# Nanobody mutants against an HPF/RaiA family ribosome-associated protein

The target is an HPF/RaiA family ribosome-associated protein from Rhodocyclaceae.

Target sequence: MKVEVQAKGLSAATFFRQHARKRMNVALGRFRDSVQTITVHLSDINGPRGGADKLCRIVVRLKNSSLVVIEELGDDIFKVIDKVADRVHQSVSRQVGRVNRAARGQHRTITQLQLLPEAV

Starting nanobody, numbered sequentially like the target: QVQLVESGGGLVQPGGSLRLSCVASGFTLDFLFHNWFRQAPGKEREFVAGVNGHDGRTYYADSVKGRFTVSRDDAKNTVYLQMNSLKPEDTGVYYCKRFDVQTFEDLWGQGTQVTVSS

A model of the two together, with the target as the first chain:
């Protein structure tokens, strides 16, 4: 799954890029058949002073040409990436689930009754 | 065509207040950050304040916390920056900014001048 990561104004960006790629693959891996491209932008919007100045923006293009765009700001780039990953998972899950259920219209009750889900 | 237009700048005395507006045209406000930046003469552009369109959280540079408030009015496609207790060091050109998902570039307004002087 293609994950492009751009980092501007961040020291030691290699670790942040690797973390972003890992988190996006985890967040979106089950939707790989629906996802066309994933672009992550990491930046520091205030320079060397601390505070909530680390920005993560993710742009997910779905194969049906829909876009999901999530941004988050915080003081710790790893935590900001994690929050964006959770939000993008939820947004893509809703979009893909909506399309799939509309196309099918129904679910199979018999299959649901015959199987007990495994523990998480 | 998509653009951002700032207004509300002017000359004000120290301790005064101004309210800046950033009107979006060609698109509706969305779930992205809408940010304010400023640039003093001879200095680089710096972040001032922003609002996250997804959850409405606001963020401020340390130099303006407690004095400035960012907000949005979706019905008017407008983002505001209320500036109170203004200081001479707040002088500069104020820009609003957002990411443009069609061009993958930042979209900047033209800027509005704020001058805080006796």

Nothing here was measured: the structures are computed, and the effect of each sequence change was inferred from how a structure prediction model judged the interface.

## p.Phe33Met

If you made p.Phe33Met in this binder, binding to the target was predicted to stay put. In the starting design, the first baseline, Phe33 in CDR1 made a backbone hydrogen bond to the target's Glu71 and packed against Glu71, Glu72 and Leu73. Met33 kept the backbone bond and the packing on Glu71 and Leu73, but not on Glu72. Both side chains are large and nonpolar, which probably explains the small effect. The baseline was unchanged.

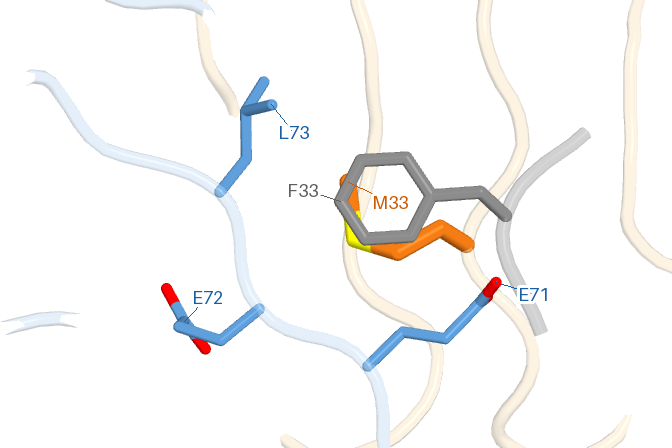
p.Phe33Met in close-up, with the old side chain in gray, the new one in orange and target residues Glu71, Glu72 and Leu73 in blue. The close-ups each come from a single predicted structure, whose polar contacts are dashed; the text follows the consensus of the predictions, so the two can differ.

## p.Phe99Asp

For the p.Phe99Asp mutant, the predicted binding affinity declined. Phe99, in CDR3, had packed on the target's Arg57 and Val59. The model could not place Asp99 with any certainty, so its contacts can't be read. A small charged side chain is likely a poor replacement for an aromatic ring beside Val59, even with an arginine nearby. The starting design remained the baseline.

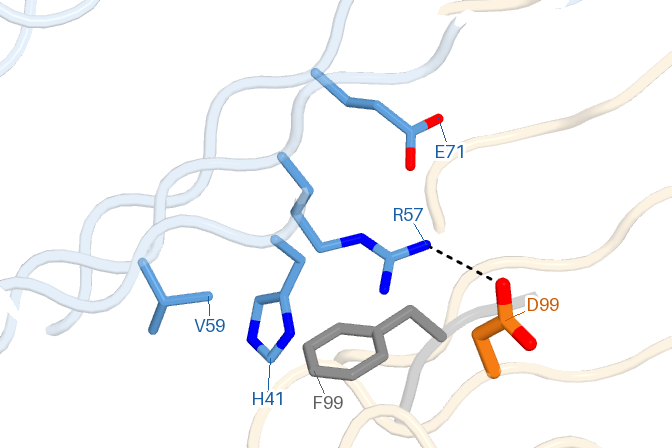
p.Phe99Asp in close-up, with target residues His41, Arg57, Val59 and Glu71.

## p.Phe104Leu

The way I see it, p.Phe104Leu was a predicted gain for binding. Phe104, in CDR3, had packed on the target's Val59. Leu104 made only light contact, spread over Val59, Arg61 and Leu67. My inference is that a smaller nonpolar side chain fitted this spot better than the bulky ring, though such faint contacts are thin evidence. The mutation was carried forward, and the baseline now had Leu104.

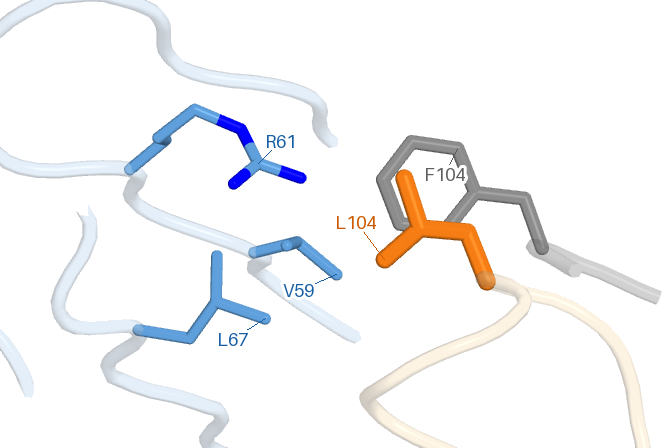
p.Phe104Leu in close-up, with target residues Val59, Arg61 and Leu67.

## p.Phe33Ser

Binding to the target under p.Phe33Ser was predicted to be preserved. Ser33 kept the backbone hydrogen bond to Glu71 and the packing on Glu71 and Leu73, and its side chain added a hydrogen bond to Glu71. The binder shifted slightly, and its Asn52 and Tyr59 picked up contacts with the target's Glu72, Leu73 and Gly74. These new polar contacts may have offset the loss of the aromatic ring. The Leu104 design stayed the baseline.

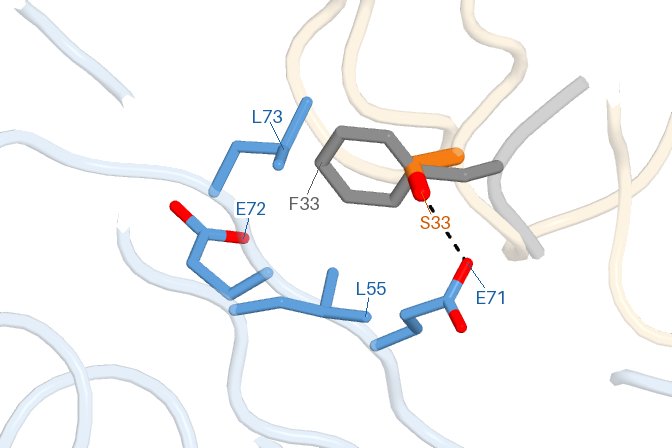
p.Phe33Ser in close-up, with target residues Leu55, Glu71, Glu72 and Leu73.

## p.Leu104Gly

As long as p.Leu104Gly was included, the binder was predicted to underperform the baseline. Leu104's light touches on Val59, Arg61 and Leu67 disappeared, and Gly104 held no steady contact with the target. Glycine has no side chain to bury, so even modest nonpolar contact seems to have been worth something here. Leu104 was kept.

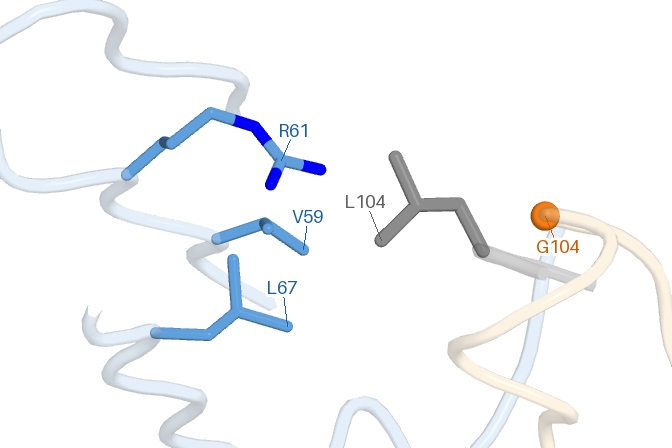
p.Leu104Gly in close-up, with target residues Val59, Arg61 and Leu67.

## p.Asp55Thr

If you made p.Asp55Thr in this binder, binding to the target was predicted to go down. In the baseline, Asp55 in CDR2 sat near the target's Glu72, a like charge that should repel it. Thr55 removed that clash but made no steady contact of its own, and the binder's Val101 lost its packing on Val69. The contacts at position 55 don't explain the decline. Asp55 was kept.

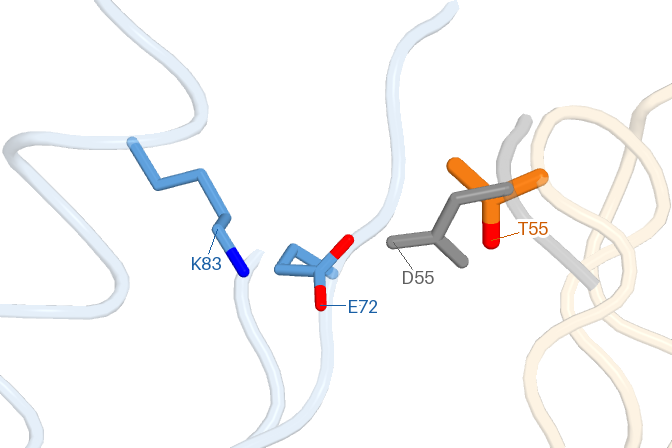
p.Asp55Thr in close-up, with target residues Glu72 and Lys83.

## p.Asp106Tyr

For the p.Asp106Tyr mutant, the predicted binding affinity declined. Asp106, in CDR3, had formed a salt bridge with the target's Arg57. The position of Tyr106 was too uncertain to interpret, but a neutral side chain cannot restore that charge pairing, which is the likeliest reason for the loss. The baseline was unchanged.

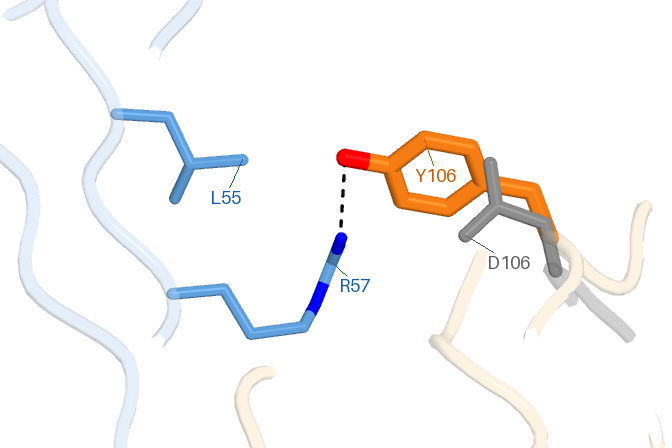
p.Asp106Tyr in close-up, with target residues Leu55 and Arg57.

## p.Leu104Ile

The way I see it, p.Leu104Ile was a predicted loss for binding. Leucine and isoleucine have the same size and polarity, yet Ile104 gave up the light contacts with Val59, Arg61 and Leu67 and only grazed the target's His41. The branching of the side chain, the one real difference, apparently mattered. Leu104 was kept.

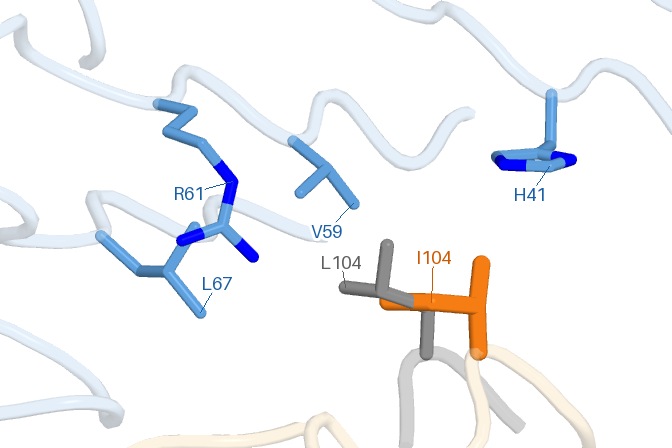
p.Leu104Ile in close-up, with target residues His41, Val59, Arg61 and Leu67.

## p.Phe33Ile

Binding to the target under p.Phe33Ile was predicted to be improved. Ile33 kept everything Phe33 had: the backbone hydrogen bond to Glu71 and the packing on Glu71, Glu72 and Leu73. The binder shifted slightly, and its framework Phe47 gained packing on Leu73. That same gain accompanied the neutral Met33, so it can't account for the improvement, and the contacts offer no other clear reason. The mutation was carried forward, giving a baseline with Ile33 and Leu104.

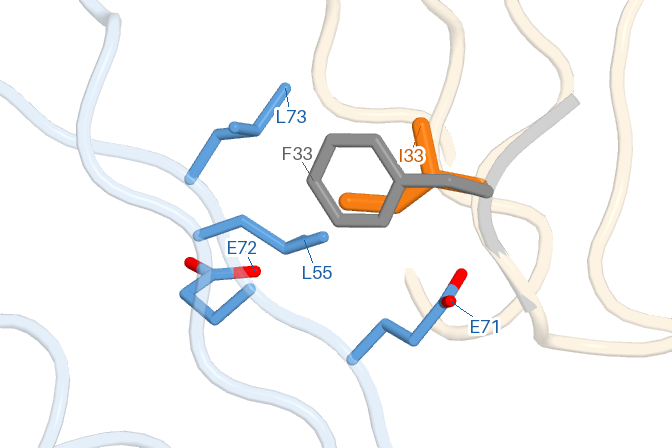
p.Phe33Ile in close-up, with target residues Leu55, Glu71, Glu72 and Leu73.

## p.Ile33Tyr

As long as p.Ile33Tyr was included, the binder was predicted to underperform the baseline. Tyr33 still packed on Glu71, Glu72 and Leu73 and gained a hydrogen bond to Glu72, but the backbone bond to Glu71 was gone. Asn52 and Tyr59 of the binder also lost their hydrogen bonds to Glu72, although Tyr59 found new contacts at Leu73 and Gly74. The larger polar side chain probably disturbed more than it added. Ile33 was kept.

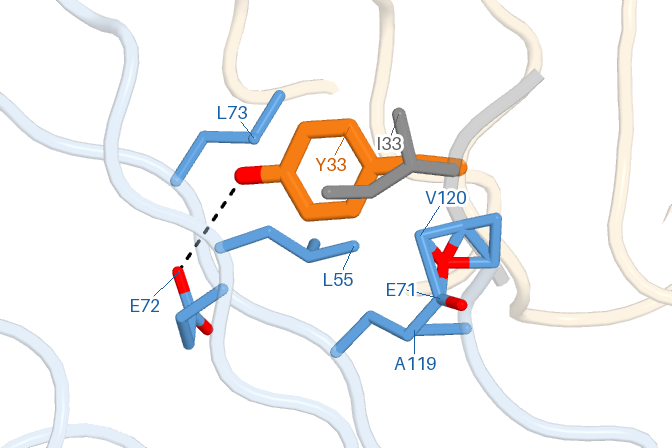
p.Ile33Tyr in close-up, with target residues Leu55, Glu71, Glu72, Leu73, Ala119 and Val120.

## p.Arg57Lys

If you made p.Arg57Lys in this binder, binding to the target was predicted to stay put. The binder's own Arg57, in CDR2, made a salt bridge with the target's Glu72 while sitting near the like-charged Lys83. Lys57 did the same, as expected when one positive side chain replaces another. The binder's His54 lost a hydrogen bond to the target's Arg87, with no visible penalty. Arg57 was kept.

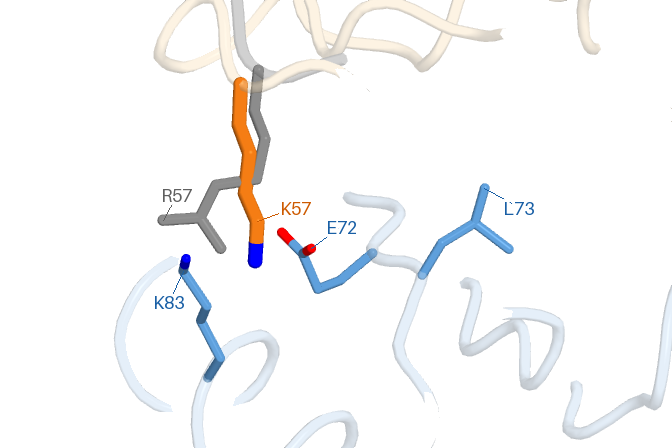
p.Arg57Lys in close-up, with target residues Glu72, Leu73 and Lys83.

## p.His54Tyr

For the p.His54Tyr mutant, the predicted binding affinity improved. His54, in CDR2, had touched only the target's Arg87, by packing and a hydrogen bond. Tyr54 packed on Ile70, Arg87 and Pro117 and made a hydrogen bond to Gln90. A larger aromatic side chain with a hydroxyl group can cover more surface and still bond, which plausibly explains the gain. The mutation was carried forward, joining Ile33 and Leu104 in the baseline.

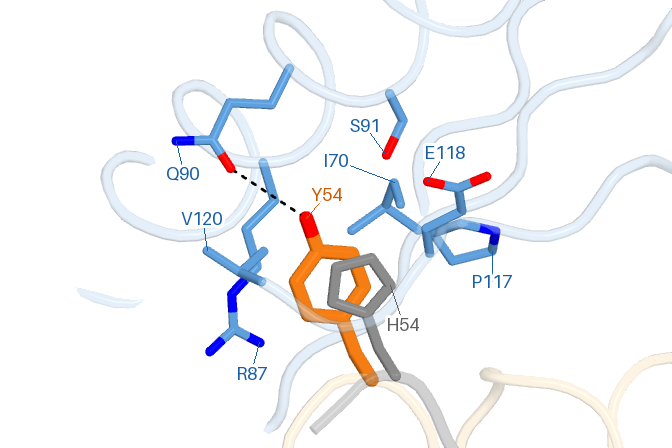
p.His54Tyr in close-up, with target residues Ile70, Arg87, Gln90, Ser91, Pro117, Glu118 and Val120.

## p.Leu32Lys

The way I see it, p.Leu32Lys was a predicted loss for binding. Leu32, in CDR1, had packed on the target's Val69 and Glu71. Lys32 kept only Val69, and the binder's Glu46 lost a salt bridge with the target's Arg49. A charged side chain against a valine is a likely mismatch. Leu32 was kept.

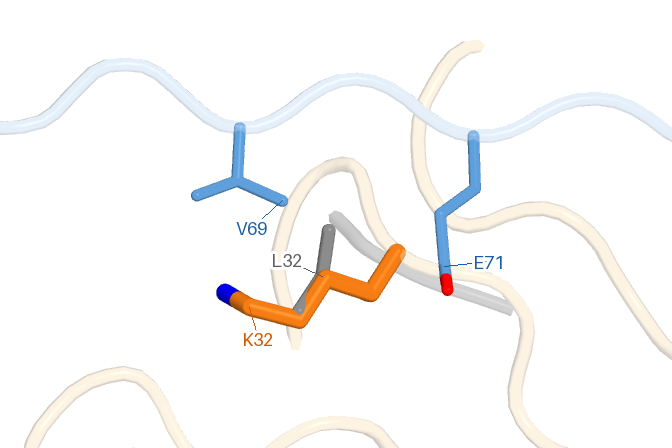
p.Leu32Lys in close-up, with target residues Val69 and Glu71.

## p.Phe99Met

Binding to the target under p.Phe99Met was predicted to be impaired. By this point Phe99 packed on the target's Arg57, Val59 and Val69. Met99 held on to Arg57 and Val69 but lost Val59, and the binder's Val101 came away from Val69. Methionine is nonpolar but not aromatic, so the flat ring itself may matter here. Phe99 was kept.

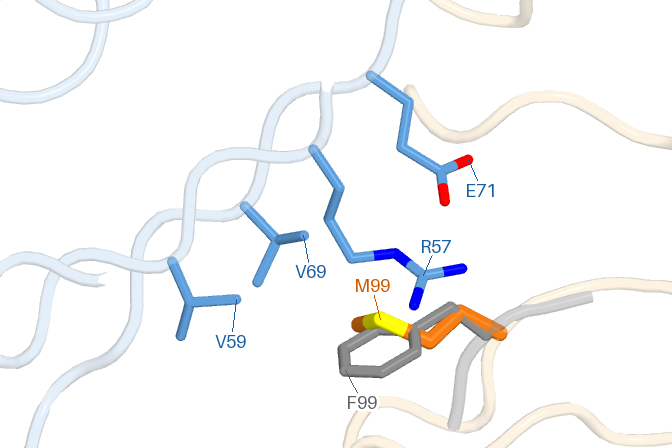
p.Phe99Met in close-up, with target residues Arg57, Val59, Val69 and Glu71.

## p.Phe99Glu

As long as p.Phe99Glu was included, the binder was predicted to fall far behind the baseline. Glu99 did form a salt bridge with the target's Arg57, but all of Phe99's packing was lost and the binder settled in a different pose. The new charge pair evidently did not make up for the missing nonpolar contact. Phe99 was kept.

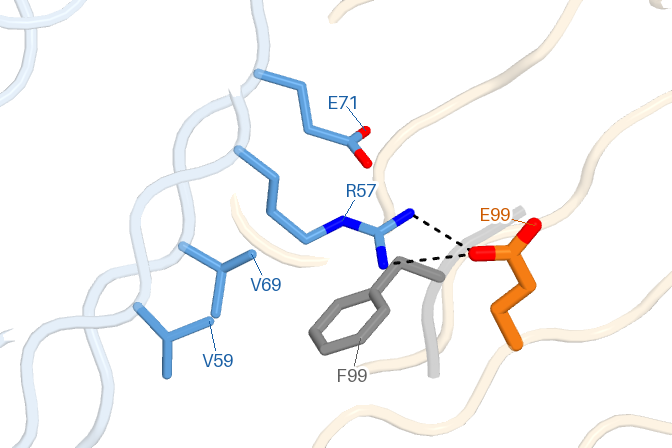
p.Phe99Glu in close-up, with target residues Arg57, Val59, Val69 and Glu71.

## p.Asp30Gly

If you made p.Asp30Gly in this binder, binding to the target was predicted to stay put. Asp30, in CDR1, had only brushed the target's Leu116, and Gly30 made no steady contact. With so little to lose, a neutral result is unsurprising. The baseline was unchanged.

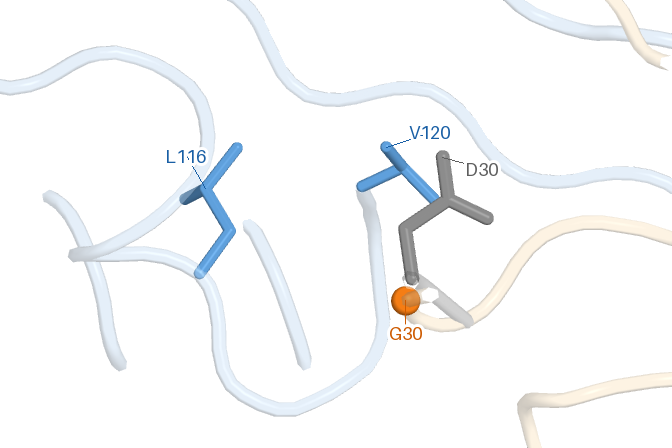
p.Asp30Gly in close-up, with target residues Leu116 and Val120.

## p.Asp106Glu

For the p.Asp106Glu mutant, the predicted binding affinity held steady. Glu106 kept the salt bridge with the target's Arg57, so the negative charge probably matters more than the exact length of the side chain. The binder's Tyr54 lost its hydrogen bond to Gln90 without an evident cost. Asp106 was kept.

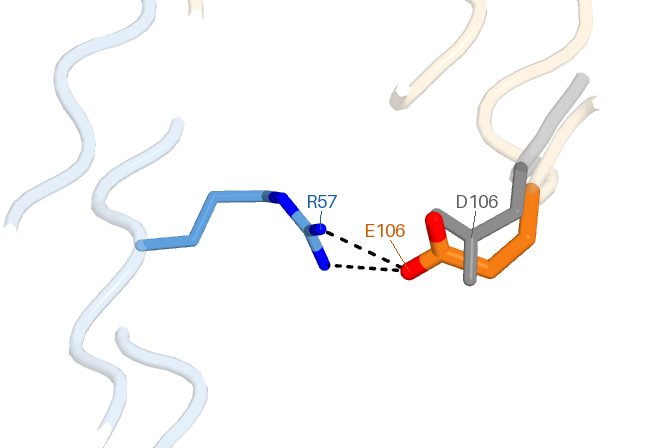
p.Asp106Glu in close-up, with target residue Arg57.

## p.Ile33Pro

The way I see it, p.Ile33Pro was a large predicted loss for binding. Pro33 packed only on Glu71, and the backbone hydrogen bond to that residue was gone. Three neighboring contacts went too: Glu46 to the target's Arg49, Asn52 to the backbone of Glu71, and the binder's Arg57 to Glu72. Proline's rigid ring restricts the backbone, a likely cause of the damage. Ile33 was kept.

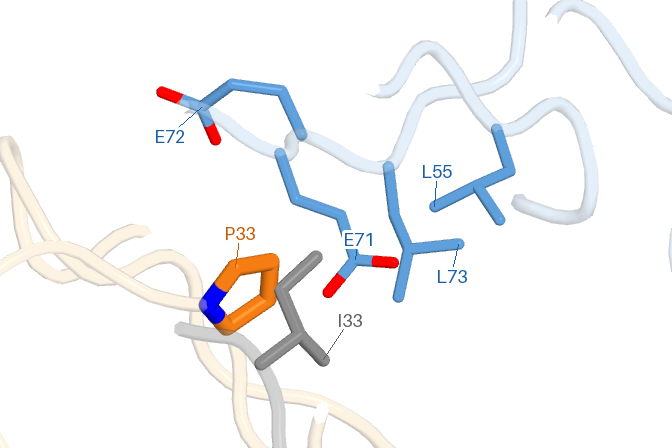
p.Ile33Pro in close-up, with target residues Leu55, Glu71, Glu72 and Leu73.

## p.Phe31Asn

Binding to the target under p.Phe31Asn was predicted to be improved. Phe31, in CDR1, had packed on the target's Leu116 and Pro117, whereas Asn31 only grazed Arg87 and Glu118. Elsewhere the binder lost Asn52's hydrogen bond to the backbone of Glu71, Tyr54's to Gln90, and the salt bridge from Asp55 to Arg87. The contacts, which mostly shrank, don't explain the gain. The mutation was carried forward.

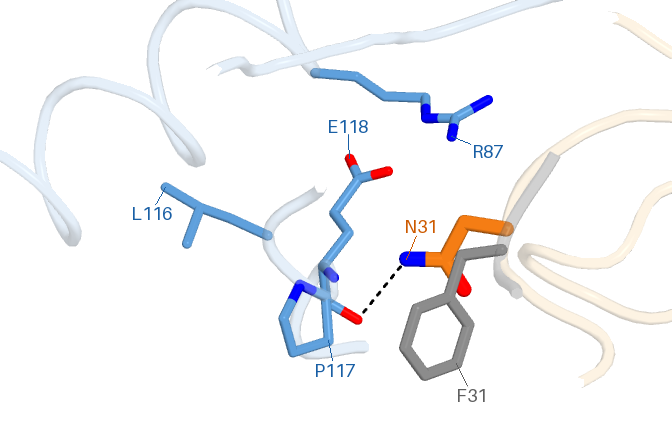
p.Phe31Asn in close-up, with target residues Arg87, Leu116, Pro117 and Glu118.

## The best design

The best design overall was the last baseline, p.Phe31Asn + p.Phe33Ile + p.His54Tyr + p.Phe104Leu. It was predicted to bind far better than the starting nanobody, with moderate confidence in the modelled interface.

Final sequence: QVQLVESGGGLVQPGGSLRLSCVASGFTLDNLIHNWFRQAPGKEREFVAGVNGYDGRTYYADSVKGRFTVSRDDAKNTVYLQMNSLKPEDTGVYYCKRFDVQTLEDLWGQGTQVTVSS

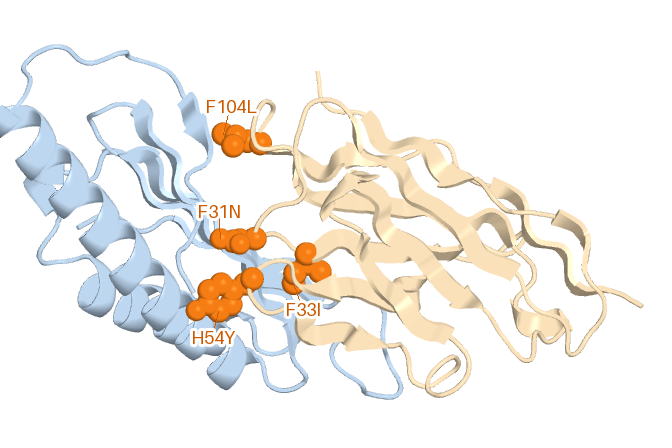
The whole final complex, with the target in pale blue, the binder in pale orange and the side chains that differ from the start as orange spheres.

## What this target wants from a binder

The predictions favor a nonpolar core set against the target's strands, ringed by well-placed charges. At the core, position 99 should stay phenylalanine: Met, Asp and Glu all fell short, even when Glu paired with the target's Arg57. Position 32 should stay nonpolar, since Lys was worse than Leu. Position 104 favored Leu over Phe, Ile and Gly, despite its light contacts.

Position 33 tolerated Phe, Met and Ser and did best with Ile. Those four kept the backbone hydrogen bond to Glu71; Tyr and Pro lost it and were worse, so protecting that bond looks wise.

Around the core, position 106 needs a negative charge for the target's Arg57, and either Asp or Glu will do. Position 57 needs a positive one for Glu72, and either Arg or Lys serves. Position 54 favored a large aromatic Tyr over His. Asp55 is best left alone, and Asn31 is worth keeping, though the contacts explain neither. Position 30 seems to matter little.

Asn52, Tyr59, Phe47 and Val101 also touch the target in the final model, but they were never varied, so their importance is untested.